# Editing a minibinder against an Mrr-like domain

The target was a bacterial protein containing a restriction system Mrr-like N-terminal domain: MKKITKESFNKDLYKNTGINELILLAIYSVVSNGKKCTFERLVKECFDLFPKTFSFSKYSKWPDSRKLDRPLRTLRKRKLIKGDPKTSFSLTKAGQKIAIETAKNFRQRKLFK

The starting design was an 85-residue minibinder: GFEDFTLEELKEELEEIQDLLEEVKEQLAELKKENEEEQADDSIDKDEKSFIKQNYEYYEKRSKELIKELKERIKELKRLIKEKQ

The site spanned helices and loops of the target. It included an aromatic loop patch (Phe56, Tyr59, Trp62), a positively charged helical stretch (Arg66, Arg70, Arg73, Arg76, Lys77), and a mixed surface around Phe39, Glu40, Pro85 and Lys86. Two binder helices lay against it.

All structures and binding effects here were a prediction model's presumably reasonable guesses, not measurements. Every edit was made in the binder, and each mutant was compared with the best design so far, called the reference.

## Asparagine in place of Glu23

Glu23, in helix 1, only grazed the target's Phe56, Ser57 and Lys58. Judged against the starting design, the asparagine mutant's predicted hold was firmer, and it became the reference.

Asn23 merely brushed target Phe56, so its own contacts did not explain the gain. Elsewhere, binder Asp19 and Leu70 picked up packing against the aromatic patch, which may have helped.

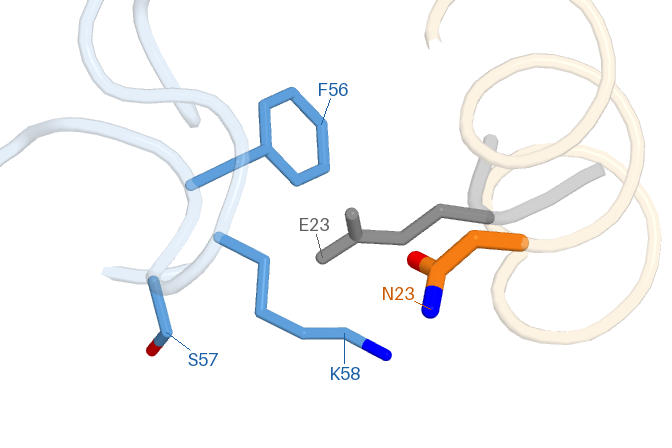
Asparagine (orange) in place of Glu23 (gray), with the target's Phe56, Ser57 and Lys58 in blue. Dashes in these pictures mark polar contacts in a single prediction; the description keeps to bonds found in a majority of the models.

## Tyrosines in place of Glu16 and Gln54

Glu16, in helix 1, rested on the target's Tyr59, while Gln54, in helix 2, lay against its Asp84, Pro85 and Lys86. Versus the reference, the double mutant was predicted to bind better, and both edits were kept.

Tyr16 hydrogen-bonded to the backbone of target Lys58. Tyr54 met the target's Phe39, Pro85 and Lys86 and hydrogen-bonded to its Glu40. A ring with a polar tip plausibly suited that mixed surface, though neither edit was tested alone.

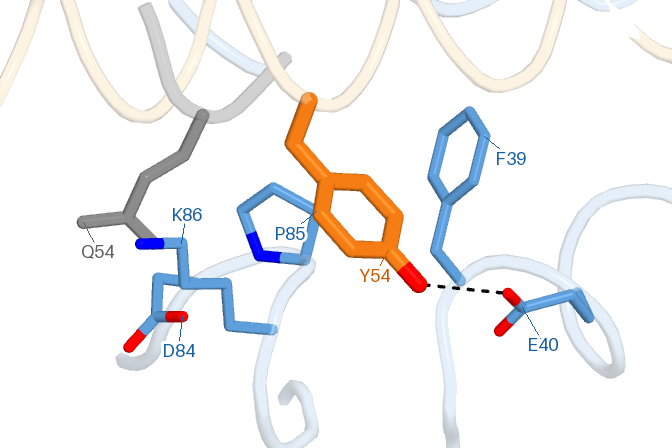
Tyrosine in place of Gln54, with target Phe39, Glu40, Asp84, Pro85 and Lys86.

## Tyrosine in place of Ser50

Ser50, in helix 2, made glancing contact with target Lys86. Tyrosine here appeared detrimental to modelled binding and was dropped.

The ring settled against that lysine, but binder Glu48 lost its salt bridge to target Arg76, and binder Phe51 left target Asp84. The added bulk may have disturbed its neighbours.

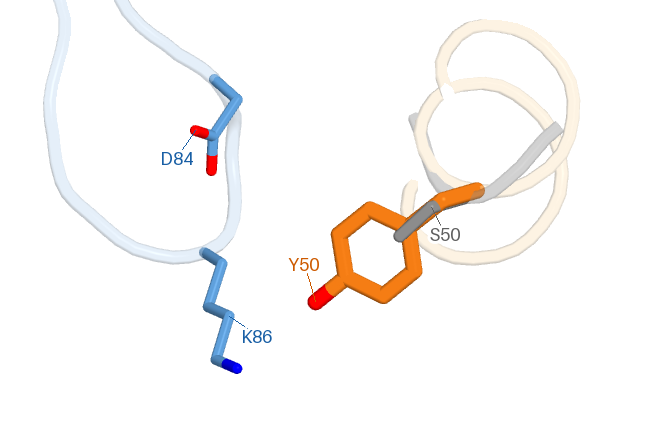
Tyrosine in place of Ser50, with target Asp84 and Lys86.

## Threonine in place of Tyr58

Tyr58, in helix 2, nestled against the target's Phe39, Glu40, Val43 and Ser65. Introducing threonine decreased the predicted affinity, so tyrosine stayed.

Thr58 reached only target Phe39 and Pro85, and the binder shifted position. A short, branched side chain probably could not cover the same surface.

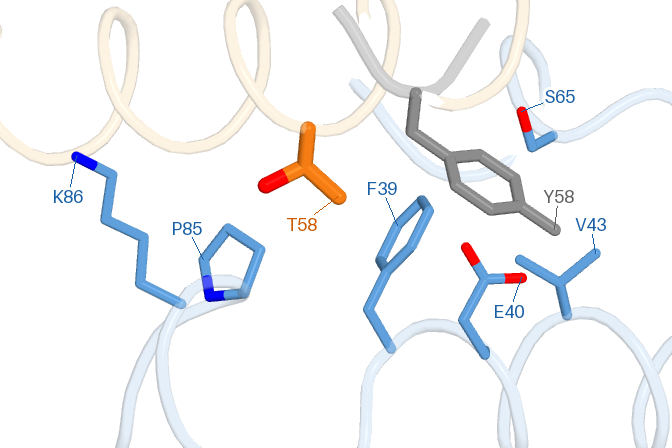
Threonine in place of Tyr58, with target Phe39, Glu40, Val43, Ser65, Pro85 and Lys86.

## Glutamate in place of Tyr58, alanine in place of Arg62

This mutant replaced the same tyrosine along with Arg62, which leaned on target Trp62 one helical turn away. Against the reference, its computed hold was looser, and neither edit was kept.

The binder again shifted. Glu58 touched target Phe39 and Pro85, while Ala62 only skimmed target Ser65. Lost packing or a negative charge near target Glu40 could have been responsible, but the two edits' effects could not be separated.

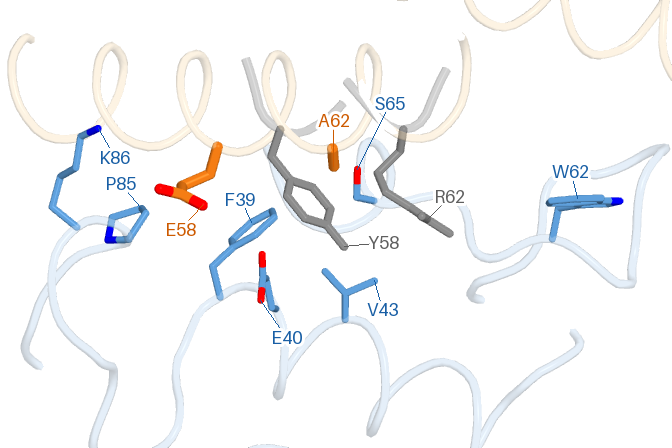
Glutamate and alanine in place of Tyr58 and Arg62, with target Phe39, Glu40, Val43, Trp62, Ser65 and Pro85.

## Methionine in place of Leu66

Leu66, in helix 2, sat against the target's Phe56, Tyr59 and Trp62. Versus the reference, the methionine mutant was expected to bind worse and was set aside.

Methionine touched the same three rings, although binder Arg62 lost contact with target Trp62. Leucine's branched, less flexible shape perhaps fitted the patch more snugly.

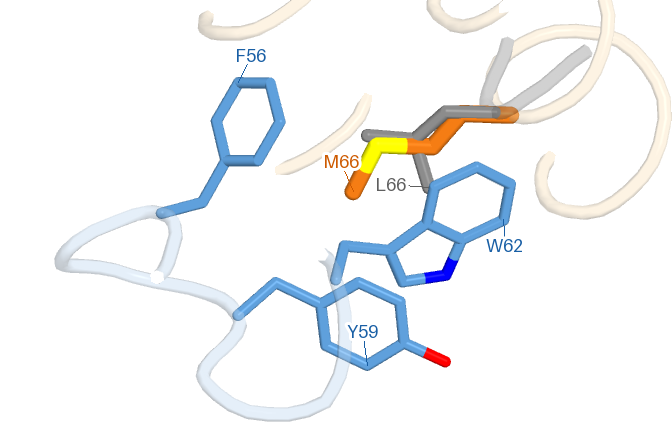
Methionine in place of Leu66, with target Phe56, Tyr59 and Trp62.

## Phenylalanine in place of Tyr58

This edit removed just the hydroxyl from the side chain touching target Phe39, Glu40, Val43 and Ser65. It appeared detrimental to predicted binding, and the reference stood.

Phe58 kept the first three contacts but lost the serine. The tyrosine's polar tip therefore seemed to matter, possibly through its extra reach.

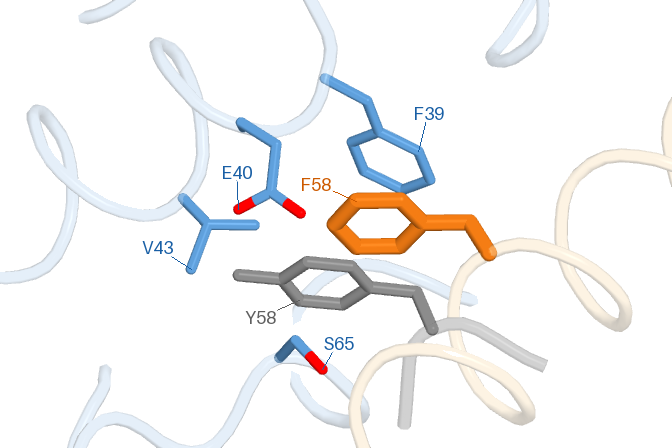
Phenylalanine in place of Tyr58, with target Phe39, Glu40, Val43 and Ser65.

## Alanine in place of Leu31

Leu31, in helix 1, lay against target Arg66. Introducing alanine increased the computed affinity, and this mutant became the reference.

Ala31 still touched the arginine. Binder Glu34 gained a salt bridge to target Arg70, and binder Ser50 a hydrogen bond to target Lys86. A smaller side chain may have let the binder settle more comfortably against the charged stretch.

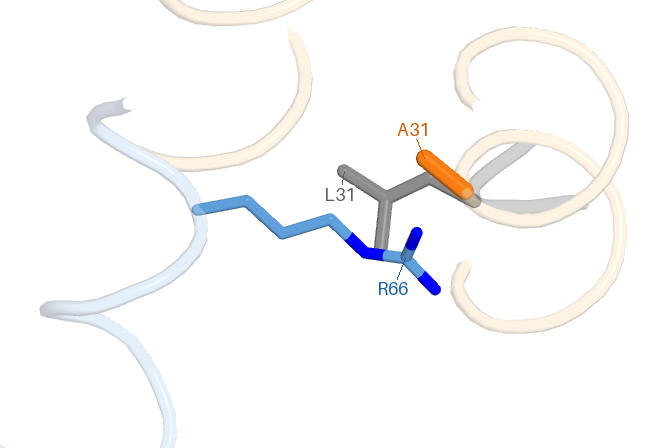
Alanine in place of Leu31, with target Arg66.

## Tyrosine in place of Asp47, methionine in place of Leu66

In helix 2, Asp47 formed a salt bridge with target Arg76, and Leu66 now touched target Tyr59 and Trp62. Judged against the reference, this mutant's modelled hold was looser, so both edits were discarded.

Tyr47 traded the salt bridge for packing on that arginine and a hydrogen bond to the backbone of target Gly83. Met66 touched all three rings of the aromatic patch. Methionine had already fared worse alone, leaving the tyrosine's share uncertain.

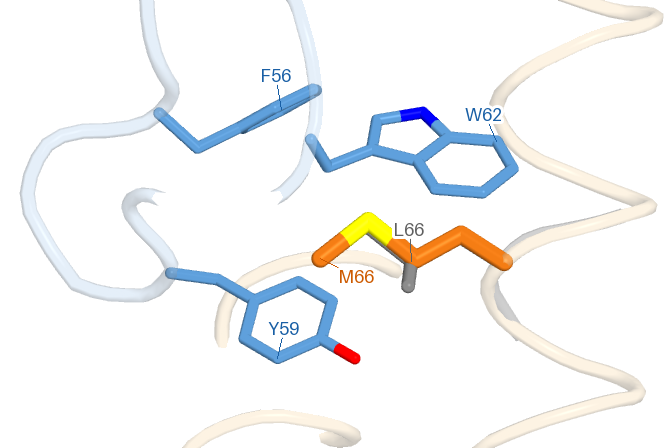
Methionine in place of Leu66 in the double mutant, with target Phe56, Tyr59 and Trp62.

## Leucine in place of Tyr59

The binder's own Tyr59, in helix 2, spanned the target's Phe56 and Arg66. Versus the reference, the leucine mutant was predicted to bind far worse and was dropped.

Leu59 retained only the arginine contact, suggesting that a long aromatic side chain was needed to reach both parts of the site.

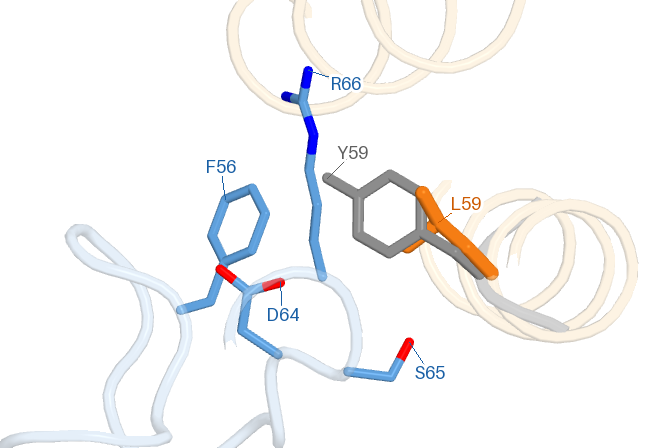
Leucine in place of binder Tyr59, with target Phe56, Asp64, Ser65 and Arg66.

## Alanine in place of Leu20

Leu20, in helix 1, touched the target's Lys58 and Tyr59. Alanine appeared beneficial to modelled binding and was carried forward.

Ala20 stayed against target Tyr59, now joined by binder Leu70 and Tyr16, the latter giving up its hydrogen bond to the target backbone. Trimming the leucine probably made room for them around that ring.

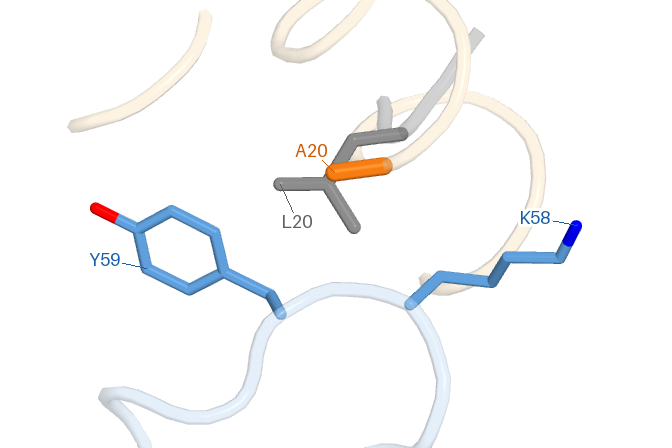
Alanine in place of Leu20, with target Lys58 and Tyr59.

## Aspartate in place of Tyr59, valine in place of Leu66

Binder Tyr59 still bridged target Phe56 and Arg66, while Leu66 touched the whole aromatic patch. Introducing the two edits greatly decreased the predicted affinity, and neither was kept.

Asp59 touched target Arg66 and hydrogen-bonded to target Ser65, but sat near the similarly charged target Asp69. Val66 reached only target Trp62. Repulsion and lost packing may both have contributed.

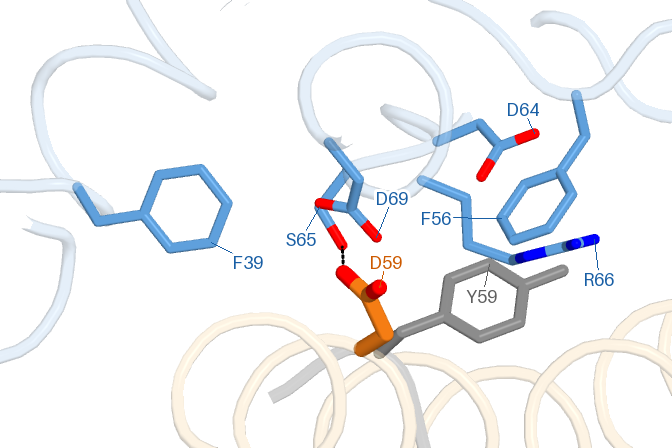
Aspartate in place of binder Tyr59, with target Phe39, Phe56, Asp64, Ser65, Arg66 and Asp69.

## Alanine in place of Ser50

By now, Ser50 was hydrogen-bonded to target Lys86. The alanine mutant's computed hold was neither clearly firmer nor looser than the reference's, so serine stayed.

Ala50 made no lasting target contact. The hydrogen bond was apparently worth little, as is common where water can substitute.

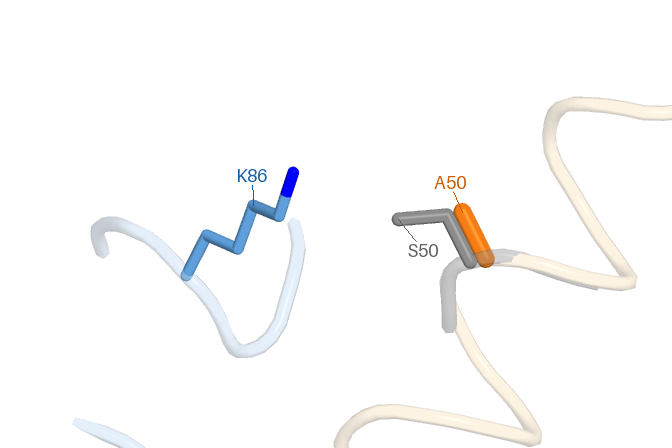
Alanine in place of Ser50, with target Lys86.

## Valine in place of Glu30, lysine in place of Glu65

Glu30, in helix 1, grazed target Arg66, and Glu65, in helix 2, grazed target Trp62. Versus the reference, the mutant was expected to bind about equally well, and it was not adopted.

Val30 remained peripheral. Lys65 settled on the tryptophan, while binder Tyr54 lost its hydrogen bond to target Glu40. Small gains and losses may have cancelled.

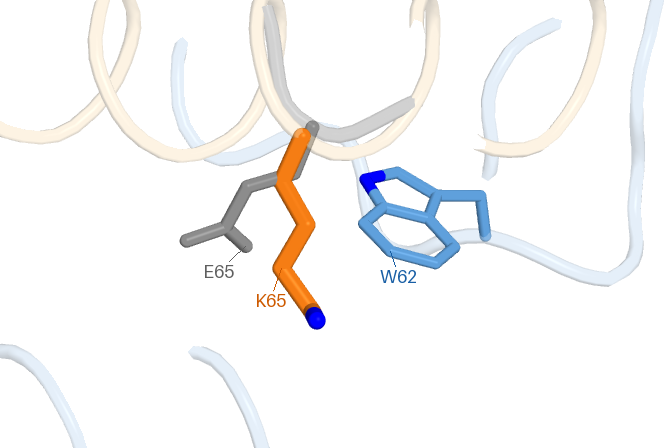
Lysine in place of Glu65, with target Trp62.

## Aspartate in place of Glu30

This edit shortened the acidic side chain that skimmed target Arg66. It appeared inconsequential for predicted binding, and glutamate remained.

Asp30 made the same faint contact, consistent with a position at the interface's edge.

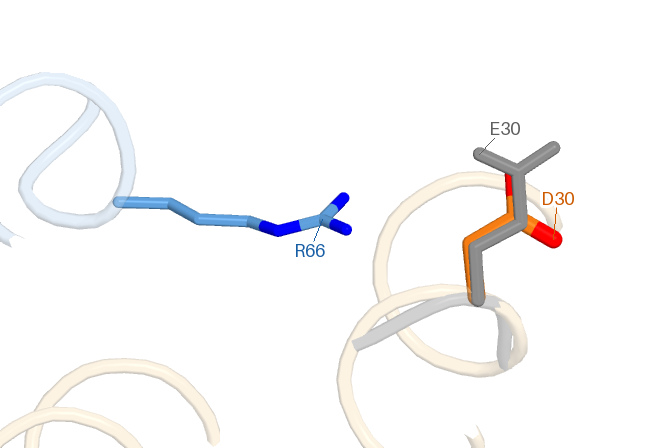
Aspartate in place of Glu30, with target Arg66.

## Glutamine in place of Ala31, tyrosine in place of Asp47

Ala31 rested on target Arg66, and Asp47 paired with target Arg76. Introducing both edits decreased the modelled affinity, so the reference stood.

Gln31 still touched target Arg66, but binder Glu34 lost its salt bridge there. Tyr47 hydrogen-bonded to the target's Arg76 and Gly83 backbone and lay against its Arg76 and Asp84, two contacts that binder Phe51 lost. Either larger residue might have crowded a useful neighbour.

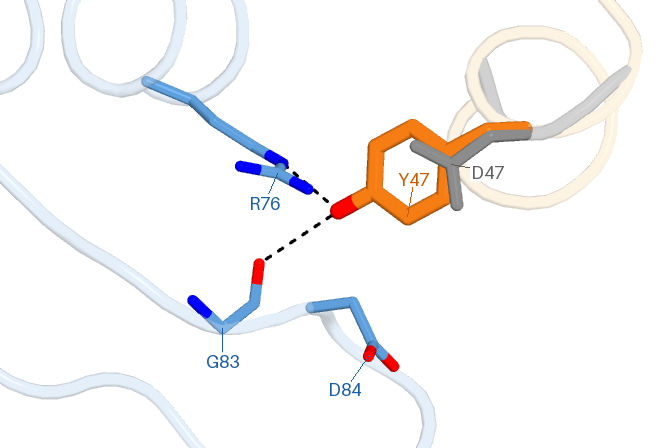
Tyrosine in place of Asp47, with target Arg76, Gly83 and Asp84.

## Leucine in place of Tyr59, with Ala20 present

In the reference carrying Ala20, binder Tyr59 contacted target Phe56 and Arg66 as before. Judged against it, the leucine mutant's predicted hold was looser, and tyrosine was retained.

Leu59 again reached only the arginine, and binder Val24 also lost target Phe56. A new salt bridge from binder Glu30 to target Arg66 seemingly could not compensate.

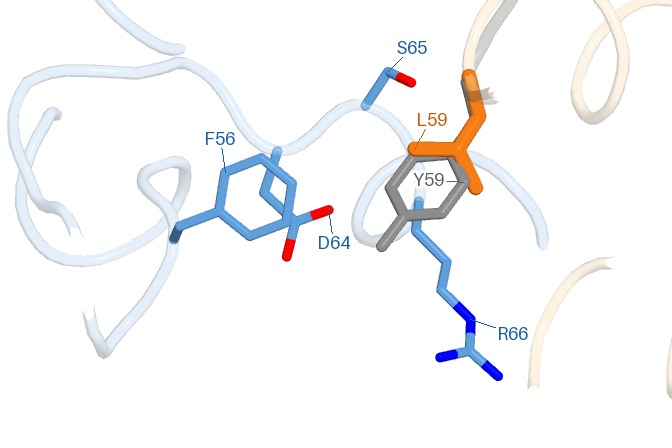
Leucine in place of binder Tyr59, with target Phe56, Asp64, Ser65 and Arg66.

## The best design and what the target favored

The best design, predicted to bind far better than the start, carried Tyr16, Ala20, Asn23, Ala31 and Tyr54: GFEDFTLEELKEELEYIQDALENVKEQLAEAKKENEEEQADDSIDKDEKSFIKYNYEYYEKRSKELIKELKERIKELKRLIKEKQ

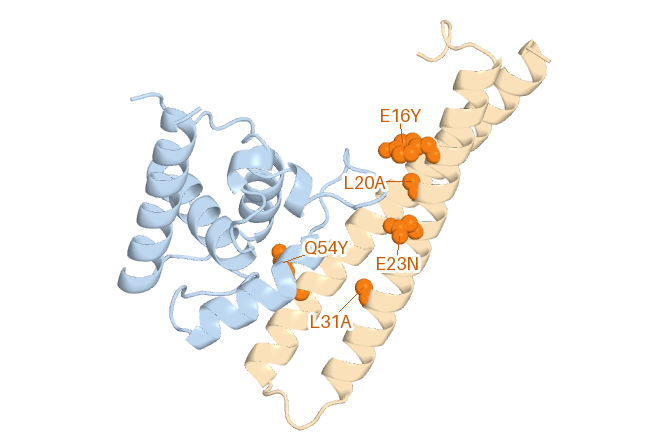
The final complex, with the target pale blue, the binder pale orange and the side chains changed from the start as orange spheres.

In this confidently modelled interface, binder helix 2 supplied most of the packing. The predictions favored tyrosine at 58, hydroxyl included, tyrosine at 59 to span target Phe56 and Arg66, and leucine at 66 against the aromatic patch. Tyrosines at 16 and 54 were favored as a pair. Binder Phe51 packed broadly, and binder Glu34, Glu38, Asp47 and Glu48 paired with the target's positive stretch, though none of these was edited alone.

On helix 1, the predictions favored small alanines at 20 and 31 and asparagine at 23, while position 30 tolerated change. They argued against bulk at 50, methionine at 66, and shorter side chains at 58 or 59.